Editing an antibody Fv against a TfoX N-terminal domain-containing protein

The target was a TfoX N-terminal domain-containing protein from Micrococcales.

Target sequence (residues written without a prefix): MDAAGEELADRVRALLTFGGDVEEKRMFGTRAFLVDGHILVGARSGGVLLVRVQEENGAALVTRPGVATAVMGPRTMGTGWLDVSPSATADDEALAFWLDVAREDASGLH

Starting Fv (heavy chain H: and light chain L:, each numbered sequentially): VH: QVQLQQSGPELEKPGASVKISCKASGYNITDGRMNWVKQSHGKSLEWIGLIYPVIDFVSYNQKFRGKATLTVDKSSSTAYMDLLSLTSEDSAVYFCARRGTIGTPREYWGSGTPVTVSS VL: DIELTQSPAIMSASPGEKVTMTCSASSSVRRVHWYQQKSGTSPKRWIYDTSNLASGVPGRFSGSGSGNSYSLTISSVEAEDDATYYCQQYSFRYATFGSGTKVEIK

Structure prediction before any mutation:
């Protein structure tokens, strides 16, 4: 993972200082942050934030500037997985919004 | 310390509009979300909607779409709710409530703004 | 839209009694919060994420449940517990309050 992705991972870790058990997994190209074995968010190469949400909620967010459905290898995912650009998470309050979204949706039916 | 100071009681005529304010102090208003809640006399709580000021994200209870409009003036640290086309059914106490950033369990509530619509 | 129905709507209890109230969701939800509201005051979040006590909440309170059915229990009520209790389903962009349970302490 490049320097921008590692910097994003450091910012995510600093903001996820409270709550349930948050685990990190290093994967090629991604630093994933998990609760109960399910991905909340991931820091991706280029400083892109991967955000896991319920599809209906993702559909409400995907049209916003700097937001797109995630692409994972050859697959374009549904609106349950969003790629959020570095410009959309440039300040810590904006990043905290996306972490808040992920955390509230992660405690779902799964 | 976090405080939410709401504007005072309102008495209005049917068909009028009212703008309720909720001034935040003790935190940056762009941090977290502001909720608005209605409570008619002797009735349960109704969630009206919320705003995330940092990215100007607003979401409404479908019942209140077209009735309520939520905004924030970041420079004055004040959240607003506009109620349009008032009827007697809009008579209630209206609360603002702030939920903090991720990981904080605390919520802060304003003391409420009574609105009375009399014919 | 999810509806939250609380039971009972009103109950009486004497100091020292165990009290349990329920919150039923019209479809499965991930978690609920509980709010306490005393007459003439703003609501306070009392229990969050189903079972976690908010800061300053006495240990006699507990929350449990999953899916469609949740409960709040007071193991031994005290006079200060006289209030209305609301459950809430909440997401980052929506919330729904339950119908409320009024607890009267005699």
């Amino acid at each position: 993972m490049d320097a921008a992705g590692e910097e994003l991972a450091d910012r995510v870790r600093a903001l996820l200082t409270f709550g349930g058990d948050v685990e990190e997994k290093r994967m090629f190209g991604t630093r994933a942050f998990l609760v109960d074995g399910h991905i909340l968010v991931g820091a991706r190469s280029g400083g892109v934030l991967l955000v896991r949400v319920q599809e209906e909620n993702g559909a409400a967010l995907v049209t916003r500037p700097g937001v797109a459905t995630a692409v994972m290898g050859p697959r374009t995912m549904g609106t349950g997985w969003l790629d959020v650009s570095p410009s959309a998470t440039a300040d810590d309050e904006a990043l905290a919004f996306w972490l808040d979204v992920a955390r509230e949706d992660a405690s779902g039916l799964h | 310390q976090v405080q939410l100071q709401q504007s005072g009681p309102e008495l209005e005529k049917p068909g009028a509009s009212v703008k309720i304010s909720c001034k935040a102090s003790g935190y940056n208003i762009t941090d977290g979300r502001m909720n608005w809640v209605k409570q008619s006399h002797g009735k349960s709580l109704e969630w009206i909607g919320l705003i995330y000021p940092v990215i100007d994200f607003v979401s409404y209870n479908q019942k209140f779409r077209g009735k309520a409009t939520l905004t924030v003036d970041k420079s004055s640290s004040t959240a607003y709710m506009d109620l349009l086309s008032l009827t007697s059914e809009d008579s209630a106490v209206y609360f603002c409530a702030r939920r903090g950033t991720i990981g904080t369990p605390r919520e802060y509530w304003g003391s409420g703004t009574p609105v009375t619509v009399s014919s | 839209d999810i509806e939250l129905t609380q039971s009972p709507a009103i109950m009486s209890a004497s100091p020292g009694e165990k009290v349990t109230m329920t919150c039923s969701a019209s479809s499965s939800v991930r978690r609920v919060h509980w709010y306490q509201q005393k007459s003439g005051t703003s609501p306070k979040r009392w229990i969050y994420d189903t079972s976690n006590l908010a800061s300053g909440v006495p240990g006699r309170f507990s929350g449990s449940g999953s899916g469609n059915s949740y409960s709040l229990t007071i193991s031994s009520v005290e006079a200060e517990d006289d209030a209305t209790y609301y459950c809430q389903q909440y997401s980052f962009r929506y919330a729904t309050f339950g119908s409320g349970t009024k607890v009267e302490i005699k």

All structures and outcomes here were computed, and none was tested by experiment.

Step 1 made the edits H:Y52H/H:V54R/H:D56H in CDR-H2 of the starting design, the first reference. H:Y52 had rested on F97 and hydrogen-bonded to D100, H:V54 had lain against E93 and A94, and H:D56 had grazed R64. The modelled interface deteriorated sharply. H:R54 gained a salt bridge to D91 and H:H56 a backbone hydrogen bond to R64, but H:H52 kept only the F97 contact, and H:N28 and H:T30 lost their bonds to E93. These losses may have outweighed the gains.

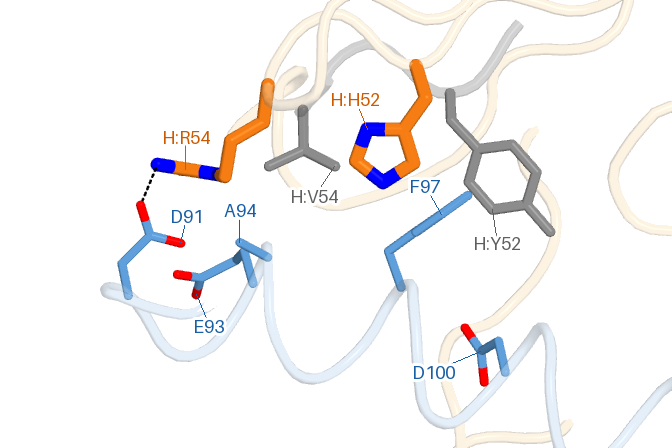
H:V54R and H:Y52H near D91, E93, F97 and D100, with old side chains gray, new ones orange and target residues blue. Here and below, any dashes link polar atoms that lie close in one sampled model; a bond that most other predictions lack is treated as absent in the text.

Step 2 combined H:Y52N/L:R30Q/L:R93I. Besides the tyrosine, it replaced L:R30, which touched D105, S107 and G108, and L:R93, which bonded to E56 and N57. The variant was predicted to bind far worse and could not be placed reliably. Losing a ring and two positive charges together left the cause unresolved.

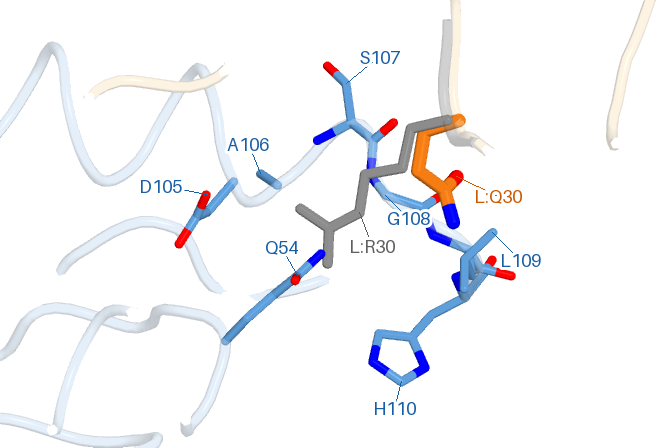
L:R30Q overlaid on the reference pose near D105, S107 and G108.

Step 3 tested H:I55M, where the isoleucine touched R64 and F97 and made a backbone hydrogen bond to R64. The modelled interaction stayed about the same, and the edit was not retained. Methionine preserved that bond and the F97 contact while trading packing against R64 for A94, apparently an even exchange.

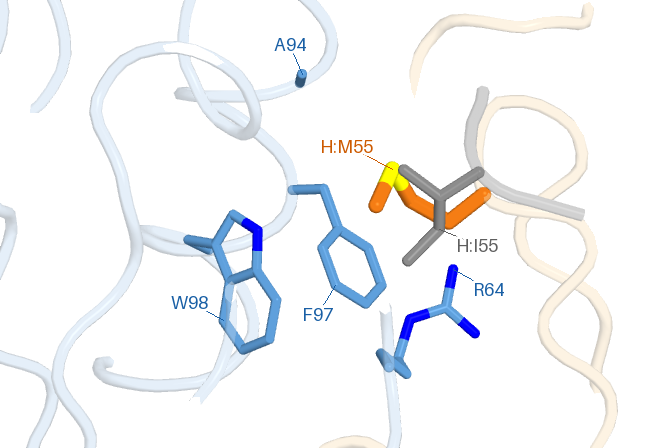
H:I55M among R64, A94 and F97.

Step 4 introduced H:F57I/L:S91G/L:F92Y. H:F57 had leaned on L61 and R64, and L:S91 had brushed E104. L:F92, in CDR-L3, had contacted N57, L61 and V101, with a backbone hydrogen bond to E104. The result was far inferior by the score, with no dependable pose. Both phenylalanines bordering L61 had changed, but no single edit could be blamed.

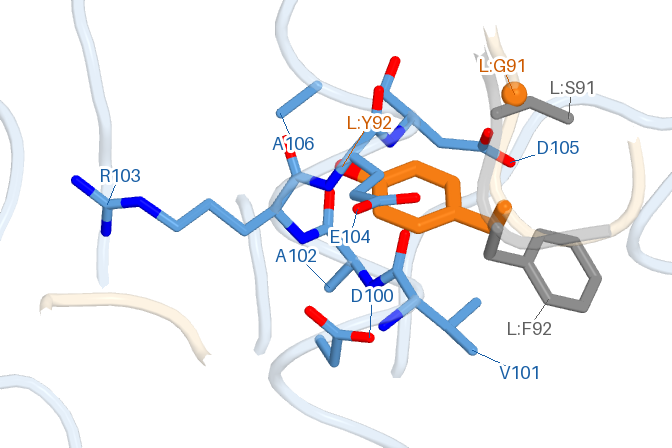
L:F92Y and L:S91G overlaid on the reference pose near V101, E104 and D105.

Step 5 applied H:T30S/H:I55M/L:F92G, altering the threonine bonded to E93, the isoleucine beside F97 and the ring against L61 and V101. The modelled interaction became much weaker, and its geometry was uncertain. Since H:I55M alone was neutral and serine retains a hydroxyl, removal of the ring was the likeliest cause.

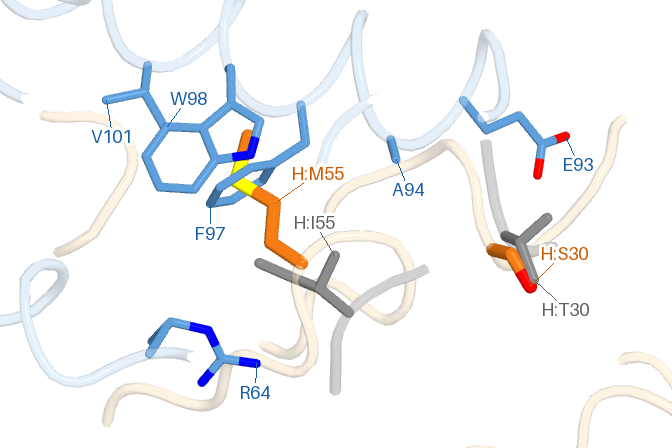
H:I55M and H:T30S overlaid on the reference pose near R64, E93 and F97.

Step 6 made H:F57V alone, replacing the ring beside L61 and R64. The modelled interface deteriorated greatly, and no trustworthy arrangement emerged. Valine is also hydrophobic, so the site probably needed the reach or flat face of phenylalanine.

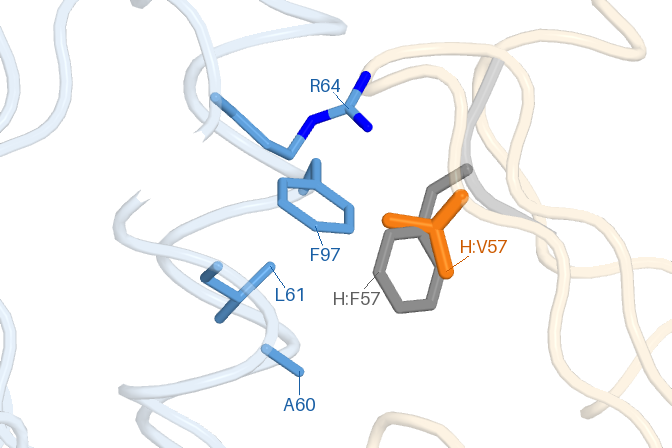
H:F57V overlaid on the reference pose near L61, R64 and F97.

Step 7 tried L:F92R at the ring touching N57, L61 and V101. Predicted binding was far worse, without a settled pose. Although acidic residues lay nearby, a charged, flexible side chain presumably suited the leucine and valine surface poorly.

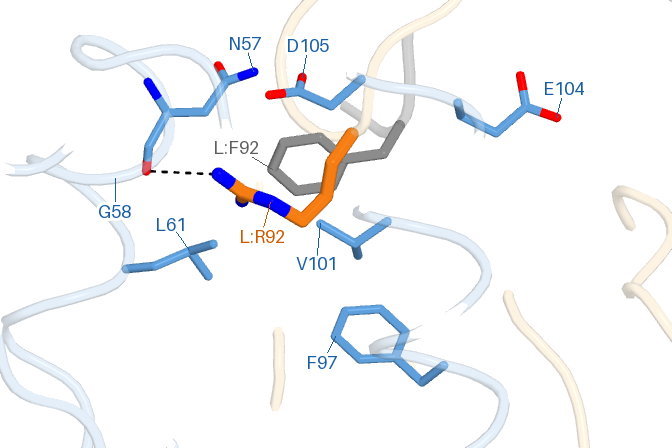
L:F92R with N57, L61, V101, E104 and D105.

Step 8 made H:R33H in CDR-H1, where arginine formed salt bridges with both D100 and E104. This design was inferior by the score. Histidine held no stable target contact, and the bond from H:Y52 to D100 also disappeared. Shorter and mostly uncharged, histidine probably could not engage the two carboxylates.

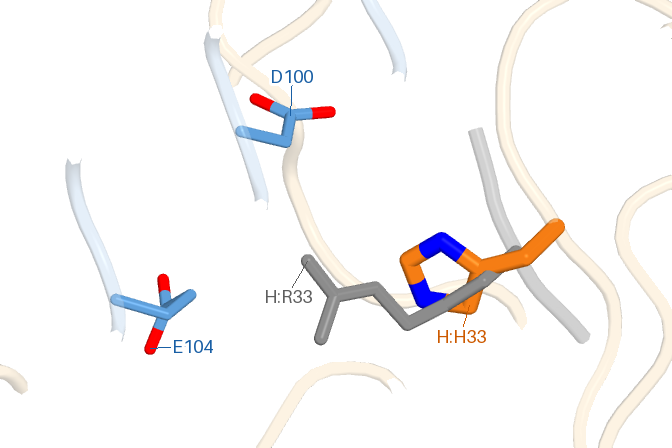
H:R33H beside D100 and E104.

Step 9 tested H:I55N, again at the isoleucine next to R64 and F97. The modelled interface improved, and this design became the reference. Asparagine kept the backbone bond to R64 and the F97 contact, while H:F57 now reached F97 and L:F92 reached D105. Some light-chain contacts were lost, including the salt bridge from L:R93 to E56. A smaller residue may have let the neighbouring ring settle, though the contacts did not fully explain the gain.

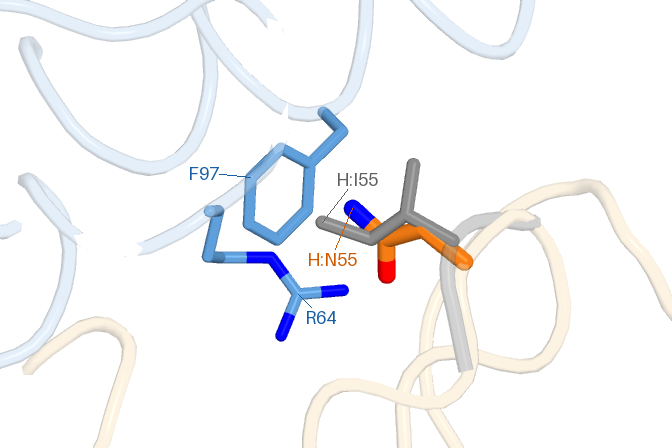
H:I55N beside R64 and F97.

Step 10 made L:R93E, replacing an arginine that now lay against N57 and hydrogen-bonded to it. The modelled interaction got much weaker. Glutamate only skimmed N57 and A60, and L:Y90 lost contact with E104. A negative charge near E56 was probably unwelcome.

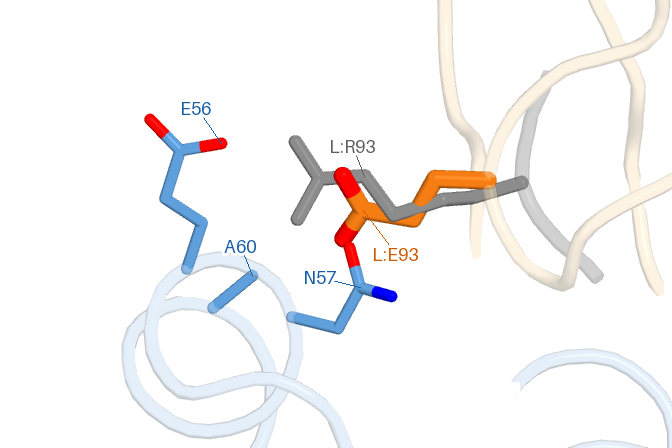
L:R93E near E56, N57 and A60.

Step 11 put L:R93Q at the same N57 contact. The variant was predicted to bind worse, though the drop was smaller than with glutamate. Glutamine retained both the hydrogen bond and the packing, so contacts did not explain the loss. The order of arginine, glutamine and glutamate suggested that positive charge mattered even without a salt bridge.

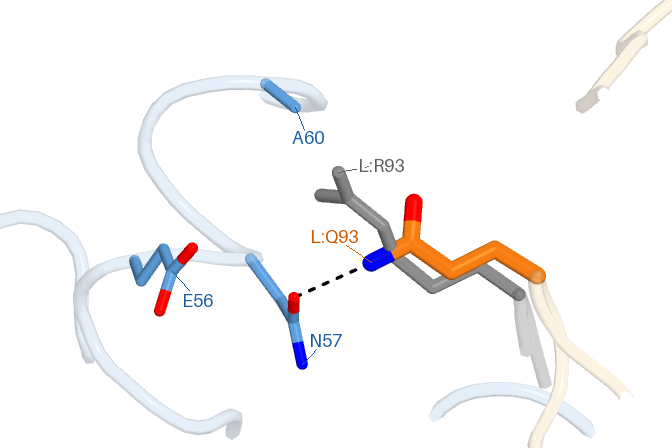
L:R93Q near E56, N57 and A60.

Step 12 combined H:R33N/H:T101A/L:R93K. The old residues had, respectively, bridged D100 and E104, touched D100, and bonded to N57. The design was far inferior by the score. The Fv adopted a different pose, with H:N33 at Q54, H:A101 at N57, and L:K93 against H110 and paired with D36. Losing the H:R33 salt bridges plausibly released the original pose, although that edit was not isolated.

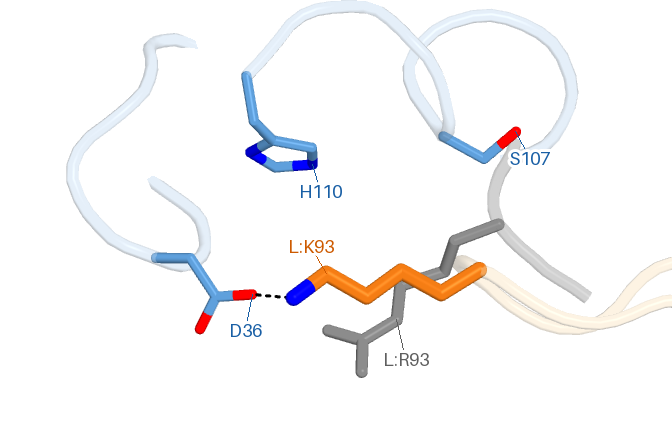
L:R93K near D36, S107 and H110, with the reference overlaid on the variant's pose.

Step 13 tried H:Y52T, where tyrosine touched F97 and D100 and hydrogen-bonded to the latter. The modelled interface deteriorated severely, leaving the placement in doubt. Threonine offers a hydroxyl but lacks the ring that carries it outward. Like histidine and asparagine earlier, it probably could not serve both target residues at once.

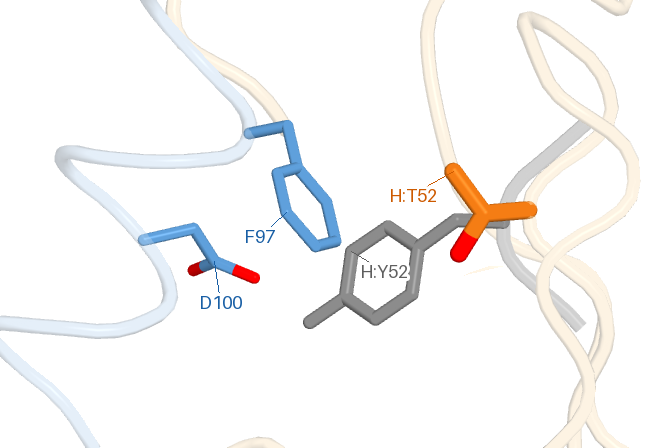
H:Y52T overlaid on the reference pose beside F97 and D100.

Step 14 tested H:F57I by itself, at a ring that now contacted L61, R64 and F97. Predicted binding was much worse. Isoleucine still touched R64 and F97 but missed L61, and the light chain lost packing with D105 and N57. As with valine, a branched aliphatic group seemed unable to span the patch.

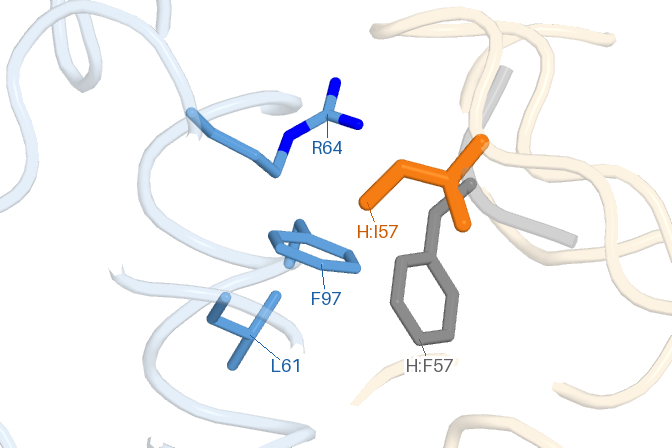
H:F57I among L61, R64 and F97.

Step 15 introduced H:G103Y/L:R30K/L:R93K. H:G103, in CDR-H3, had grazed F18. L:R30 had touched S107 and, in this reference, formed a salt bridge with D36, while L:R93 had bonded to N57. The modelled interaction got stronger, and all three edits entered the reference. H:Y103 met L15, L:K30 kept S107 but lost D36, and L:K93 preserved the N57 contacts. Both lysines conserved positive charge, but the gain could not be assigned to any one edit.

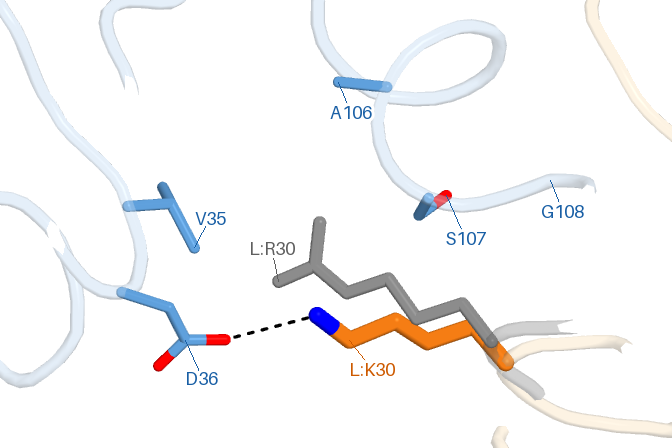
L:R30K near D36, S107 and G108.

Step 16 made H:Y103D, replacing the tyrosine against L15. The variant was superior by the score and became the reference. Aspartate had no lasting target contact, but H:T101 gained a hydrogen bond to D100, and H:I102 left R103 and gained D92 and E93. The benefit was probably indirect, through a repositioned CDR-H3, and it showed that the tyrosine's contact was dispensable.

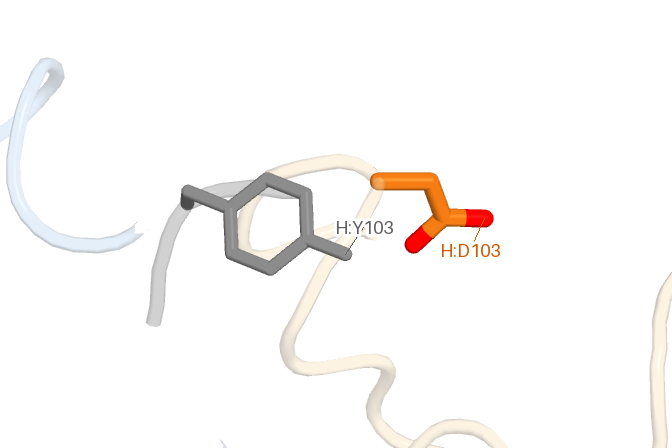
H:Y103D, with the reference overlaid on the variant's pose and no target residue close enough to draw.

Step 17 tried H:F57M at the ring spanning L61, R64 and F97. The modelled interface deteriorated heavily, and no reliable pose was found. Methionine is long and hydrophobic, so this result, with those for valine and isoleucine, pointed to a need for a rigid aromatic face.

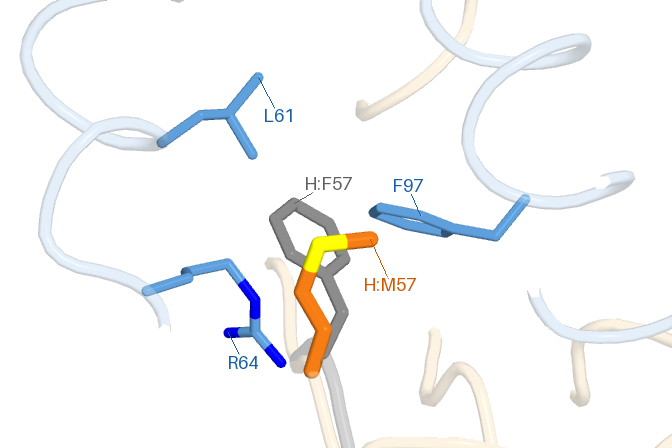
H:F57M overlaid on the reference pose near L61, R64 and F97.

The best design came from step 16 and differed from the start by H:I55N/H:G103D/L:R30K/L:R93K. It was predicted to bind far better than the starting Fv, with a confidently modelled interface.

Its sequence was: VH: QVQLQQSGPELEKPGASVKISCKASGYNITDGRMNWVKQSHGKSLEWIGLIYPVNDFVSYNQKFRGKATLTVDKSSSTAYMDLLSLTSEDSAVYFCARRGTIDTPREYWGSGTPVTVSS VL: DIELTQSPAIMSASPGEKVTMTCSASSSVKRVHWYQQKSGTSPKRWIYDTSNLASGVPGRFSGSGSGNSYSLTISSVEAEDDATYYCQQYSFKYATFGSGTKVEIK

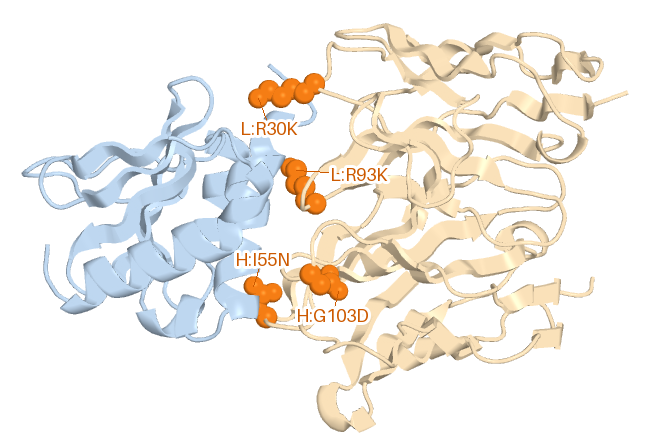
The final complex, with the target pale blue, the binder pale orange and the side chains that differ from the start as orange spheres.

Overall, the predictions favored aromatic side chains over the target's helical patch of L61, F97 and V101: phenylalanine at H:57 and L:92, and tyrosine at H:52, whose hydroxyl could also reach D100. They favored arginine at H:33 to engage D100 and E104, and a positive, hydrogen-bonding residue at L:93 beside N57. Asparagine was preferred at H:55, and aspartate over tyrosine at H:103, where it apparently helped its neighbours engage the target. The changes to avoid were replacing the three rings, even with other hydrophobic groups at H:57, removing the charge at H:33, and placing an acid at L:93.